Designing a minibinder against a DUF3802 family protein

Target, a DUF3802 family protein: MTAPSVADTLREYMSLLELLDDAYWEAGTIQHKDMLYDIISIFNQEVAELNKLSILDHHYPYEVITEGIRRVIPKLQKLEDQQDDVIQRTQTVTDFKEIQSSVLAILEAQLDDV

Starting binder: SDELEAAKQQEMYILFQIRRAQRFLRRVRANGGDERIIRELIRELEELRKELERIQAEIKRLQERQRAEEANQ

Predicted structure:
């Protein structure tokens, strides 16, 4: 089991953000938009910090940086549970399932400290 | 080289920011968007494009340096 690099993680998180942008714009209620925006804000902050780190050493193993990212797993799981209601387009739901699995694997490796 | 790889990572990040801003601008305009928000997005895109030009010039410079070093072997 090899920890992903800063560069690999940055690419995965950027892909997720583009999908969440689509979901945000498509969402039918303010409540769904707020749920998505909360997650988007968390990943925006982490991606900004990862980009700074990638300039220094893009091969370095990824470690979580921001406070918000440490609390994002339950929010992603809630979105997954409600994805058919929150995410309007079938293609966006399909793409989300694929990228979320990858992102959760990265985060669980970092934060699954029992 | 590590400098060239770092510059390419910066280019990727700037391109990502441009894509997001362009999609948001298109969506704001399609929904009868606030002119103030549109102007701010256009300004942001102008700044990102300047950054892109700078990083692309840096990439070209680093590629030329690498080729020159290899030719002198």
């Amino acid at each position: 089991m090899t920890a992903p690099s800063v560069a690999d993680t940055l690419r995965e998180y950027m892909s997720l953000l583009e999908l969440l942008d689509d979901a945000y714009w498509e969402a039918g209620t303010i409540q769904h938009k707020d749920m998505l925006y909360d997650i988007i804000s968390i990943f925006n902050q982490e991606v900004a910090e990862l980009n700074k780190l990638s300039i220094l050493d893009h091969h370095y193993p990824y470690e979580v940086i921001t406070e918000g990212i440490r609390r994002v797993i339950p929010k992603l799981q809630k979105l997954e549970d409600q994805q058919d209601d929150v995410i309007q387009r079938t293609q966006t739901v399909t793409d989300f399932k694929e990228i979320q699995s990858s992102v959760l694997a990265i985060l669980e490796a970092q934060l699954d400290d029992v | 080289s590590d400098e060239l790889e770092a510059a390419k990572q910066q280019e990727m990040y700037i391109l990502f920011q441009i894509r997001r801003a362009q999609r948001f601008l298109r969506r704001v305009r399609a929904n009868g968007g606030d002119e103030r928000i549109i102007r701010e997005l256009i300004r942001e895109l102008e700044e990102l494009r300047k950054e892109l030009e700078r990083i692309q010039a840096e990439i070209k410079r680093l590629q030329e340096r690498q080729r020159a070093e290899e030719a002198n072997q």

Every structure and outcome here reflects how a prediction model saw the interface, and none was measured in a laboratory.

1. The first variant carried Gln9→His and Val28→Ile, both in the binder's first helix. Gln9 had hydrogen bonded to target Arg11 and rested against His58, while Val28 only grazed target Trp25. Introduced into the starting binder, the pair was a predicted setback for binding. His9 kept the His58 contact but lost the hydrogen bond, and Ile28 remained marginal. The lost bond was a likely cost, and the starting design remained the running best.

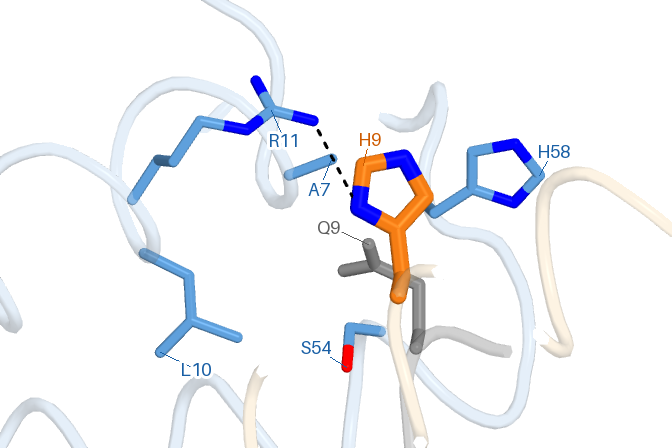
Gln9→His near target Arg11 and His58, with the old side chain in gray, the new one in orange and target residues in blue. The close-ups each come from a single predicted structure, whose polar contacts are dashed; the description keeps to bonds found in a majority of the models.

2. Glu5→Arg was combined with Tyr13→Gln, again in the first helix. Glu5 had lain against target His58 and hydrogen bonded to both it and His59, a pair of loop residues; Tyr13 had packed against target Val47 and Asn51. The predicted outcome for engagement of the target was a loss. The binder adopted a different pose, with Arg5 brushing target Ile30 and Gln13 against Trp25. Reversing a charge and removing an aromatic ring probably weakened two anchors at once.

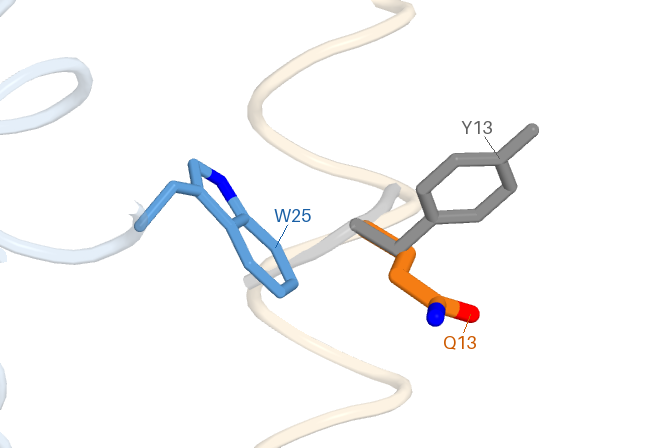
Tyr13→Gln beside target Trp25, with the old binder laid onto the new pose.

3. Next came Glu5→Lys and Arg27→Tyr. Glu5 had held the target's histidine pair, and Arg27, far along the same helix, had formed a salt bridge with target Asp22 and lain against Trp25. Under these mutations, predicted affinity went down sharply. In the altered pose, Lys5 scarcely reached target Ile30 and Tyr27 had no stable partner. Lysine cannot accept hydrogen bonds as glutamate does, and tyrosine lacks arginine's charge, so both ends of the interface probably suffered.

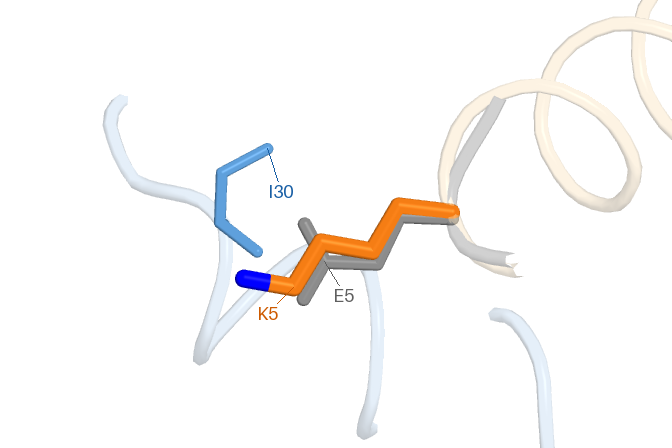
Glu5→Lys near target Ile30, with the old binder laid onto the new pose.

4. This variant paired Arg20→Gln with Arg27→Asp. Arg20, in the middle of the first helix, had made a salt bridge to target Asp21, a hydrogen bond to Asn44 and contact with Leu17; Arg27 had engaged target Asp22 and Trp25. The mutations were a setback for modelled binding. The binder docked differently, and neither new residue held a lasting contact. The target's neighboring aspartates probably favor positive partners, and this variant removed two while adding a negative charge.

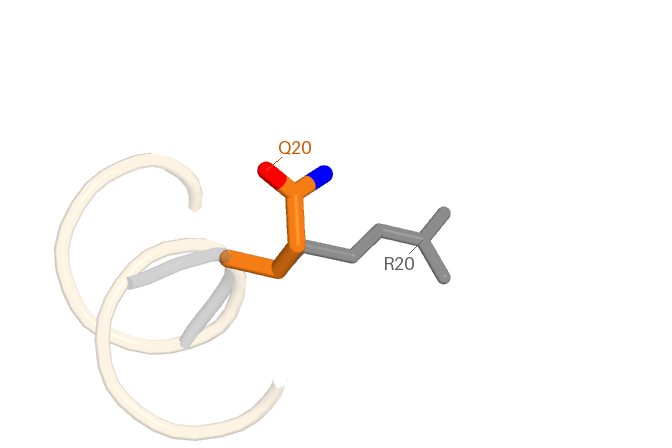
Arg20→Gln, with the old binder laid onto the new pose and no target residue close enough to draw.

5. Gln10→Lys and Arg19→Lys were tried together in the first helix. Gln10 had rested on target Ile55, and Arg19 had formed a salt bridge with target Glu18. The computed outcome for engagement was a loss. Lys19 preserved the bridge, but Lys10 found no regular partner. Binder Ala6 took up contact with Ile55, while Glu5 lost its hydrogen bond to target His58. The cost may therefore have arisen near the start of the helix, though neither mutation was tested alone.

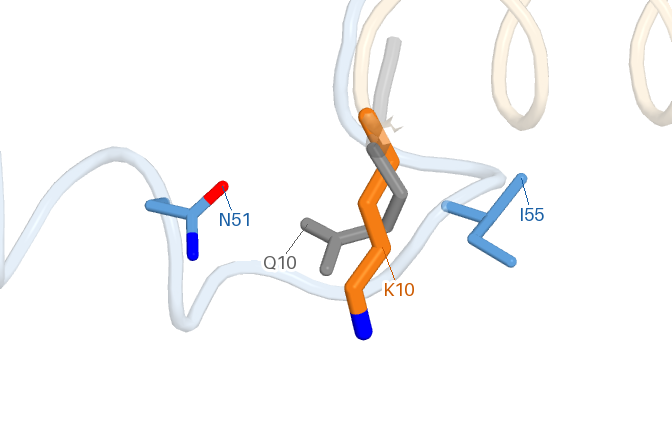
Gln10→Lys near target Asn51 and Ile55.

6. Asp2→Glu, at the binder's N-terminal tip, accompanied Phe16→Val. Asp2 had made only glancing contact with target His58, whereas Phe16 had packed against target Met14, Leu17 and Glu18 at the center of the interface. Predicted affinity fell steeply. The pose changed, leaving Glu2 without a steady contact and Val16 against target Asp21. Valine is probably too short to cover the largely nonpolar patch beneath the ring, and it is also less suited to a helix.

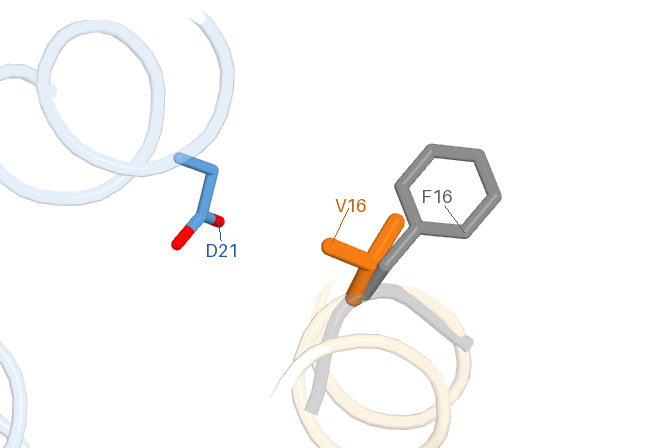
Phe16→Val beside target Asp21, with the old binder laid onto the new pose.

7. Asp2→Tyr was combined with Gln9→Leu. Asp2 had hardly reached target His58, and Gln9 had touched that histidine and hydrogen bonded to Arg11. Introduced into this binder, the pair was a predicted improvement for binding. Tyr2 lay against target His58 and His59, Leu9 settled among Ala7, Leu10 and Ser54, and binder Tyr13 gained contact with target Met14. The added nonpolar packing apparently outweighed the loss of the Arg11 bond, Glu5's bond to His59 and Gln10's contact with Ile55. Both mutations were carried forward in the new running best.

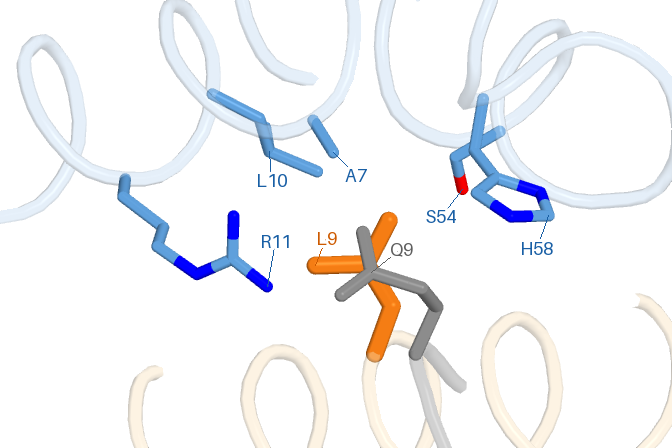
Gln9→Leu among target Ala7, Leu10, Arg11, Ser54 and His58.

8. The next variant carried Leu9→Phe and Asn31→Ser. Leu9 had occupied the site formed by target Ala7, Leu10 and Ser54, and Asn31, late in the first helix, had just brushed target Trp25. The predicted outcome for engagement was a loss. Phe9 touched target Ala7, Leu10, Arg11 and His58, and Ser31 had no stable contact. Binder Tyr2 gained target Leu56, but both it and Glu5 stopped packing against His58. The larger ring may have crowded its neighbors away from that histidine.

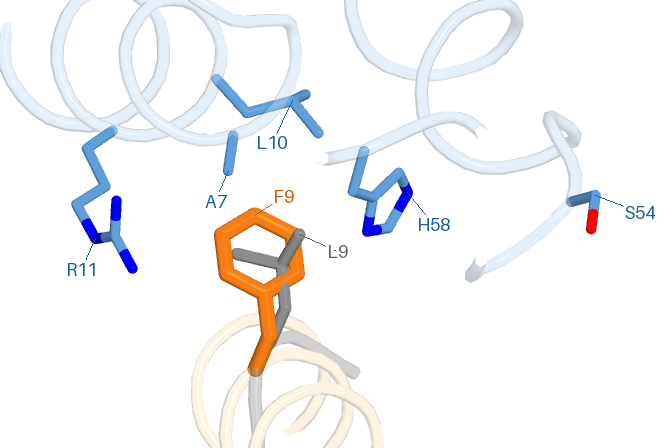
Leu9→Phe among target Ala7, Leu10, Arg11, Ser54 and His58.

9. Arg23→Leu and Phe24→Gln altered adjacent residues of the first helix. Arg23 had formed a salt bridge with target Asp22, and Phe24 had packed against target Trp25. Under these mutations, modelled affinity went down greatly. Leu23 only skimmed Asp22 and Trp25, Gln24 made no lasting contact, and binder Leu9 slipped from target Ser54. Losing a charge pair and an aromatic contact side by side probably loosened this end of the interface.

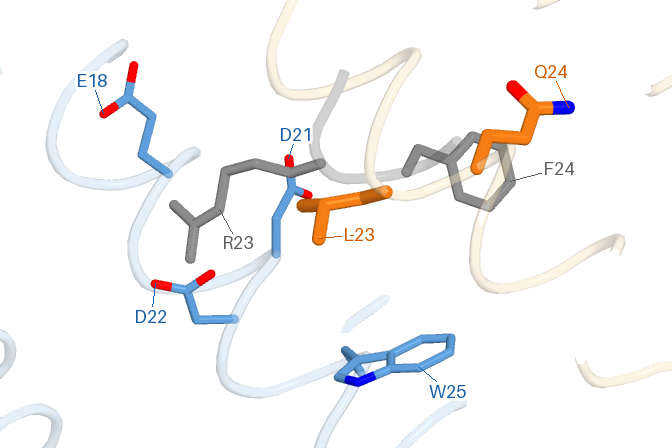
Arg23→Leu and Phe24→Gln near target Glu18, Asp21, Asp22 and Trp25.

10. Leu9→Met was paired with Arg39→Ala. Leu9 had contacted target Ala7, Leu10 and Ser54, while Arg39, in the second helix, had no regular partner on the target. Together they were a roughly neutral change for predicted binding, and neither was kept. Met9 retained Ala7 and Leu10 and exchanged Ser54 for His58, while Ala39 stayed clear of the target. Binder Glu5 and Gln10 regained their contacts with target His59 and Ile55, respectively, and Tyr13 lost Met14. Methionine, nonpolar and close to leucine in size, seemed an adequate substitute.

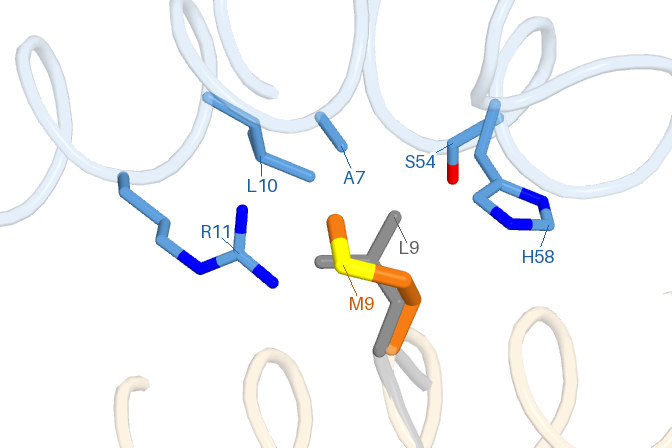
Leu9→Met among target Ala7, Leu10, Arg11, Ser54 and His58.

11. Glu5→Lys returned, now with Phe24→Asp. Glu5 had lain against target His58 and hydrogen bonded to it, and Phe24 had rested on target Trp25. The computed outcome for engagement was a large loss. The binder moved to another pose in which neither new residue held the target. Besides giving up aromatic packing, Asp24 brought a negative charge toward an acidic part of the target, which may have compounded the loss of Glu5's hydrogen bond.

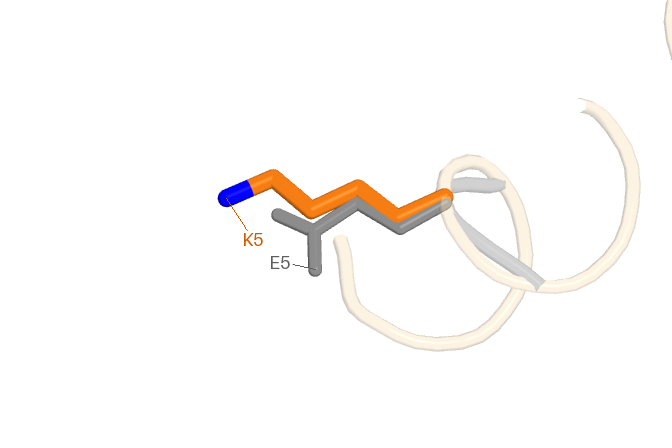
Glu5→Lys, with the old binder laid onto the new pose and no target residue near enough to show.

12. This variant combined Leu9→Gln with Arg23→Lys. Leu9 had sat against target Ala7, Leu10 and Ser54, and Arg23 had paired with target Asp22. Predicted affinity went down. Gln9 touched only target His58, whereas Lys23 maintained the salt bridge and binder Asn31 gained contact with target Trp25. Since the charge pair survived, the likelier cause was the nonpolar packing lost at position 9.

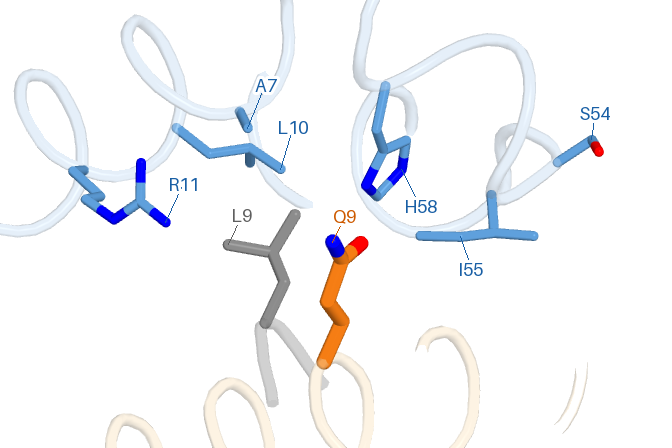
Leu9→Gln near target Ala7, Leu10, Ser54 and His58.

13. Met12→Glu, in the first helix, was tried with Arg23→Lys. Met12 had packed against target Arg11 and Met14, and Arg23 had bridged to target Asp22. Introduced into the running best, the pair was an improvement for predicted binding. Glu12 formed a salt bridge with Arg11, and Lys23 kept the one with Asp22. Giving the target's arginine an oppositely charged partner was the probable benefit, although the two mutations were not separated. Both were carried forward, and this variant became the running best.

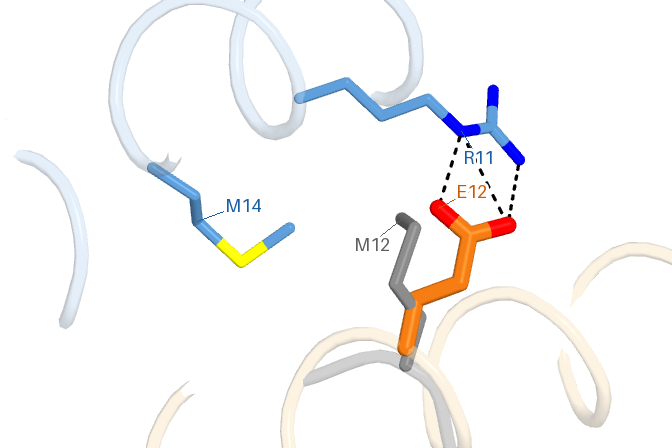
Met12→Glu beside target Arg11 and Met14.

14. Leu9→His and Phe24→Leu came next. In the running best, Leu9 had touched target Arg11 as well as Ala7, Leu10 and Ser54, and Phe24 had lain on target Trp25. The predicted outcome for engagement was a heavy loss. His9 touched Ala7 and hydrogen bonded to Arg11 but gave up the rest, and binder Tyr2 left target His58. Leu24 had no steady contact, suggesting that nonpolar character alone could not replace the ring against Trp25. Either mutation could have contributed.

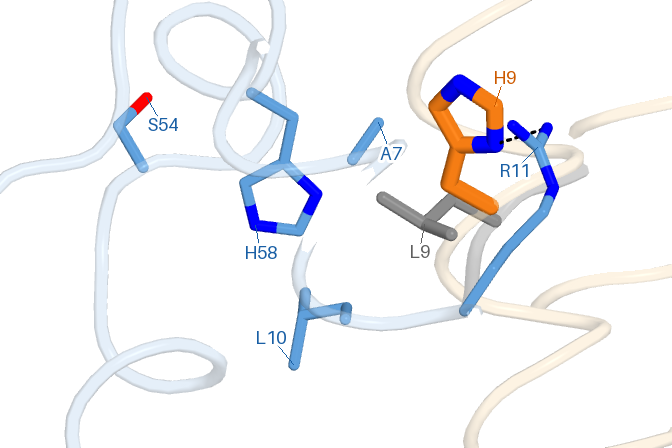
Leu9→His near target Ala7, Leu10, Arg11, Ser54 and His58.

15. Ala6→Asn was combined with Arg20→Tyr. Ala6, early in the first helix, had sat just within reach of target Ser54, Ile55 and His58; Arg20 had bridged to target Asp21 and hydrogen bonded to Asn44. Under these mutations, predicted affinity dropped sharply. The binder could not be placed with confidence, so no new contacts could be assigned. Tyrosine could not have preserved the salt bridge, and asparagine may have been too large for position 6, but both explanations remained tentative.

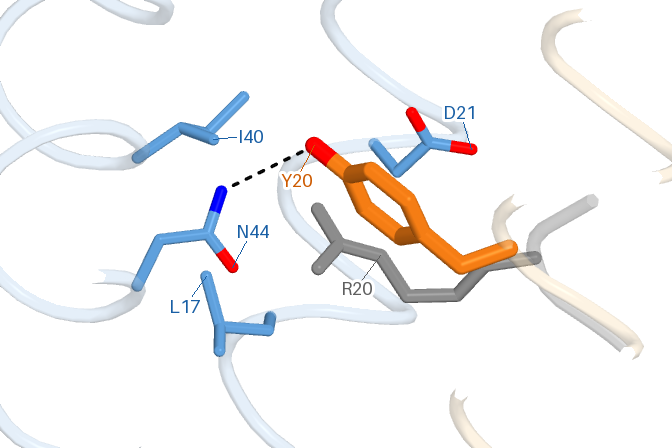
Arg20→Tyr near target Leu17, Asp21, Ile40 and Asn44.

16. Tyr2→Arg and Arg27→Lys changed opposite ends of the first helix. Tyr2 had covered target His58 and His59, and Arg27 had engaged target Asp22 and Trp25. The pair was about neutral for modelled binding and was not kept. Arg2 touched His59 and formed a salt bridge with target Asp57, while Lys27 kept Trp25 but lost the bridge to Asp22. Binder Glu5 and Gln10 picked up target His59 and Ile55, respectively, and Leu9 lost Ser54. The gains and losses may simply have balanced.

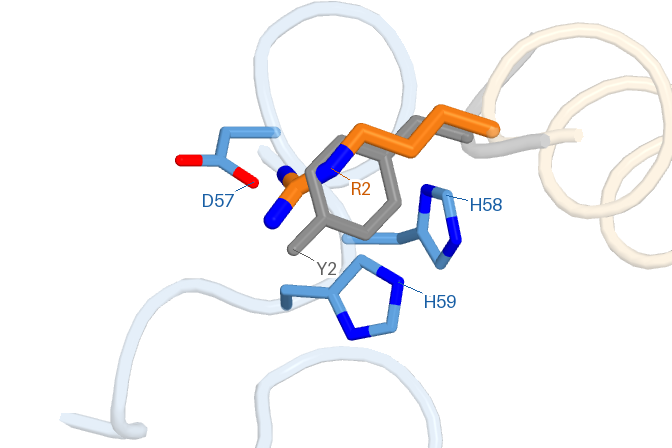
Tyr2→Arg beside target Asp57, His58 and His59.

17. Leu9→Gln was paired with Ala21→Thr. Leu9 had packed against target Ala7, Leu10, Arg11 and Ser54, while Ala21, in the same helix, had no stable target contact. The computed outcome for engagement was a loss. Neither new residue held the target, and the pose shifted: binder Tyr2 left both target histidines, and Glu5 lost its bond to His58. New contacts from binder Glu3, Tyr13 and Gln17 to target Leu56, Leu10 and Met14, respectively, did not appear to compensate. As in variant 12, a polar side chain seemed a poor replacement for Leu9.

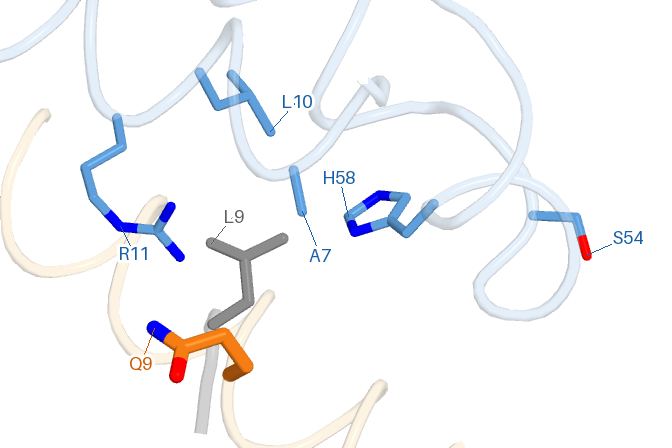
Leu9→Gln near target Ala7, Leu10, Arg11, Ser54 and His58.

18. Leu9→Trp accompanied Gln10→Thr. Leu9 had filled its site beside target Ala7 and Leu10, and Gln10 had hydrogen bonded to target Asn51. Predicted affinity went down. Trp9 reached target Leu10, Arg11, Met14 and His58 and hydrogen bonded to Asn51, while Thr10 had no lasting partner. Binder Tyr2 moved from the target's histidines to Leu56, and Glu5 exchanged its bond to His58 for one to His59 and touched Ile55. As with phenylalanine, a bulky ring may have made contacts at its neighbors' expense, although losing Gln10 could also have mattered.

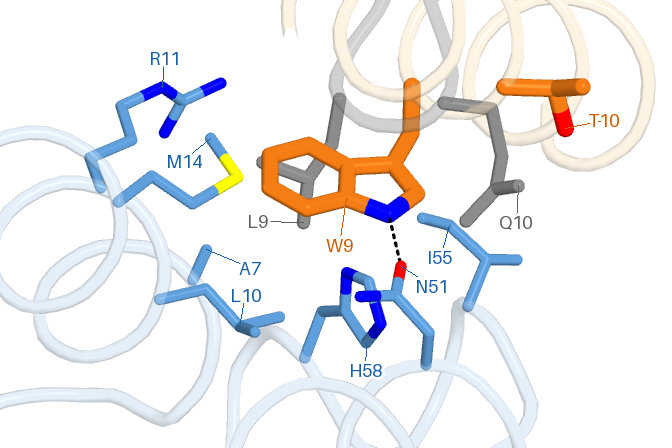
Leu9→Trp and Gln10→Thr near target Leu10, Arg11, Met14, Asn51 and His58.

19. Tyr2→Pro was tried with Glu51→Gln. Tyr2 had lain against target His58 and His59, and Glu51, in the second helix, had no regular contact with the target. Introduced into the running best, they were an essentially neutral change for predicted binding and were not kept. Pro2 only grazed His58, and Gln51 stayed away from the interface. Binder Gln10 gained target Ile55, while Leu9 lost Ser54. Tyr2's packing thus seemed dispensable, hinting that Leu9 had mattered more in variant 7.

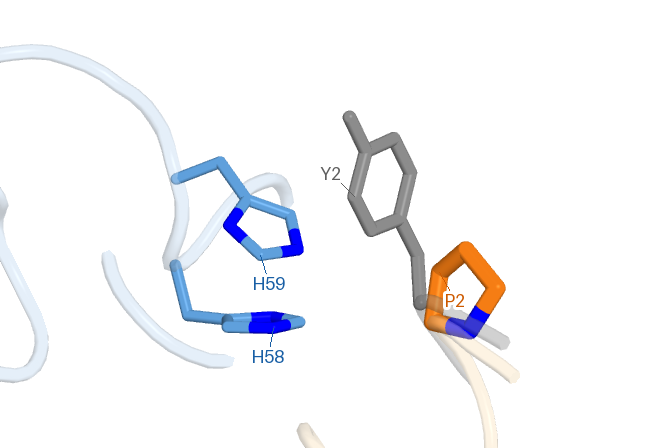
Tyr2→Pro beside target His58 and His59.

The overall best was variant 13, which carried Asp2→Tyr, Gln9→Leu, Met12→Glu and Arg23→Lys. Its interface was modelled with confidence, and it was predicted to bind far better than the starting design.

Final binder: SYELEAAKLQEEYILFQIRRAQKFLRRVRANGGDERIIRELIRELEELRKELERIQAEIKRLQERQRAEEANQ

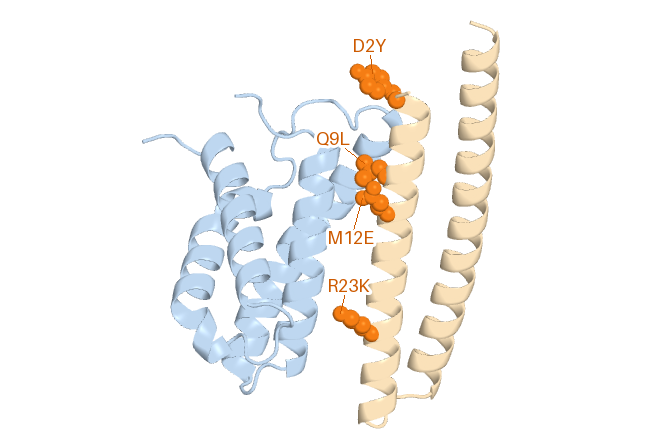
The whole final complex, with the target in pale blue, the binder in pale orange and the side chains that differ from the start as orange spheres.

The predictions favored a binder that laid one helix along this target, with nonpolar anchors set among matched charges. Because mutations came in pairs, each single-position preference remains an inference. Position 9 favored a medium-sized nonpolar side chain, leucine or methionine, against target Ala7 and Leu10. Aromatic rings served at position 13, against target Met14, Val47 and Asn51; at 16, against Met14, Leu17 and Glu18; and at 24, against Trp25.

Among the binder's polar residues, the predictions favored Glu5 at target His58, Gln10 near Asn51 and Glu12 opposite Arg11. Positive side chains suited the target's acidic stretch: Arg19 for Glu18, Arg20 for Asp21 and Asn44, lysine or arginine at 23 for Asp22, and Arg27 for Asp22 and Trp25, with lysine apparently tolerated at 27. Position 2 seemed permissive, as did 39 and 51 in the second helix.

The predictions disfavored variants with a positive charge at position 5, a polar or bulky aromatic residue in place of Leu9, no ring at 13, 16 or 24, or no positive charge at 20, 23 or 27.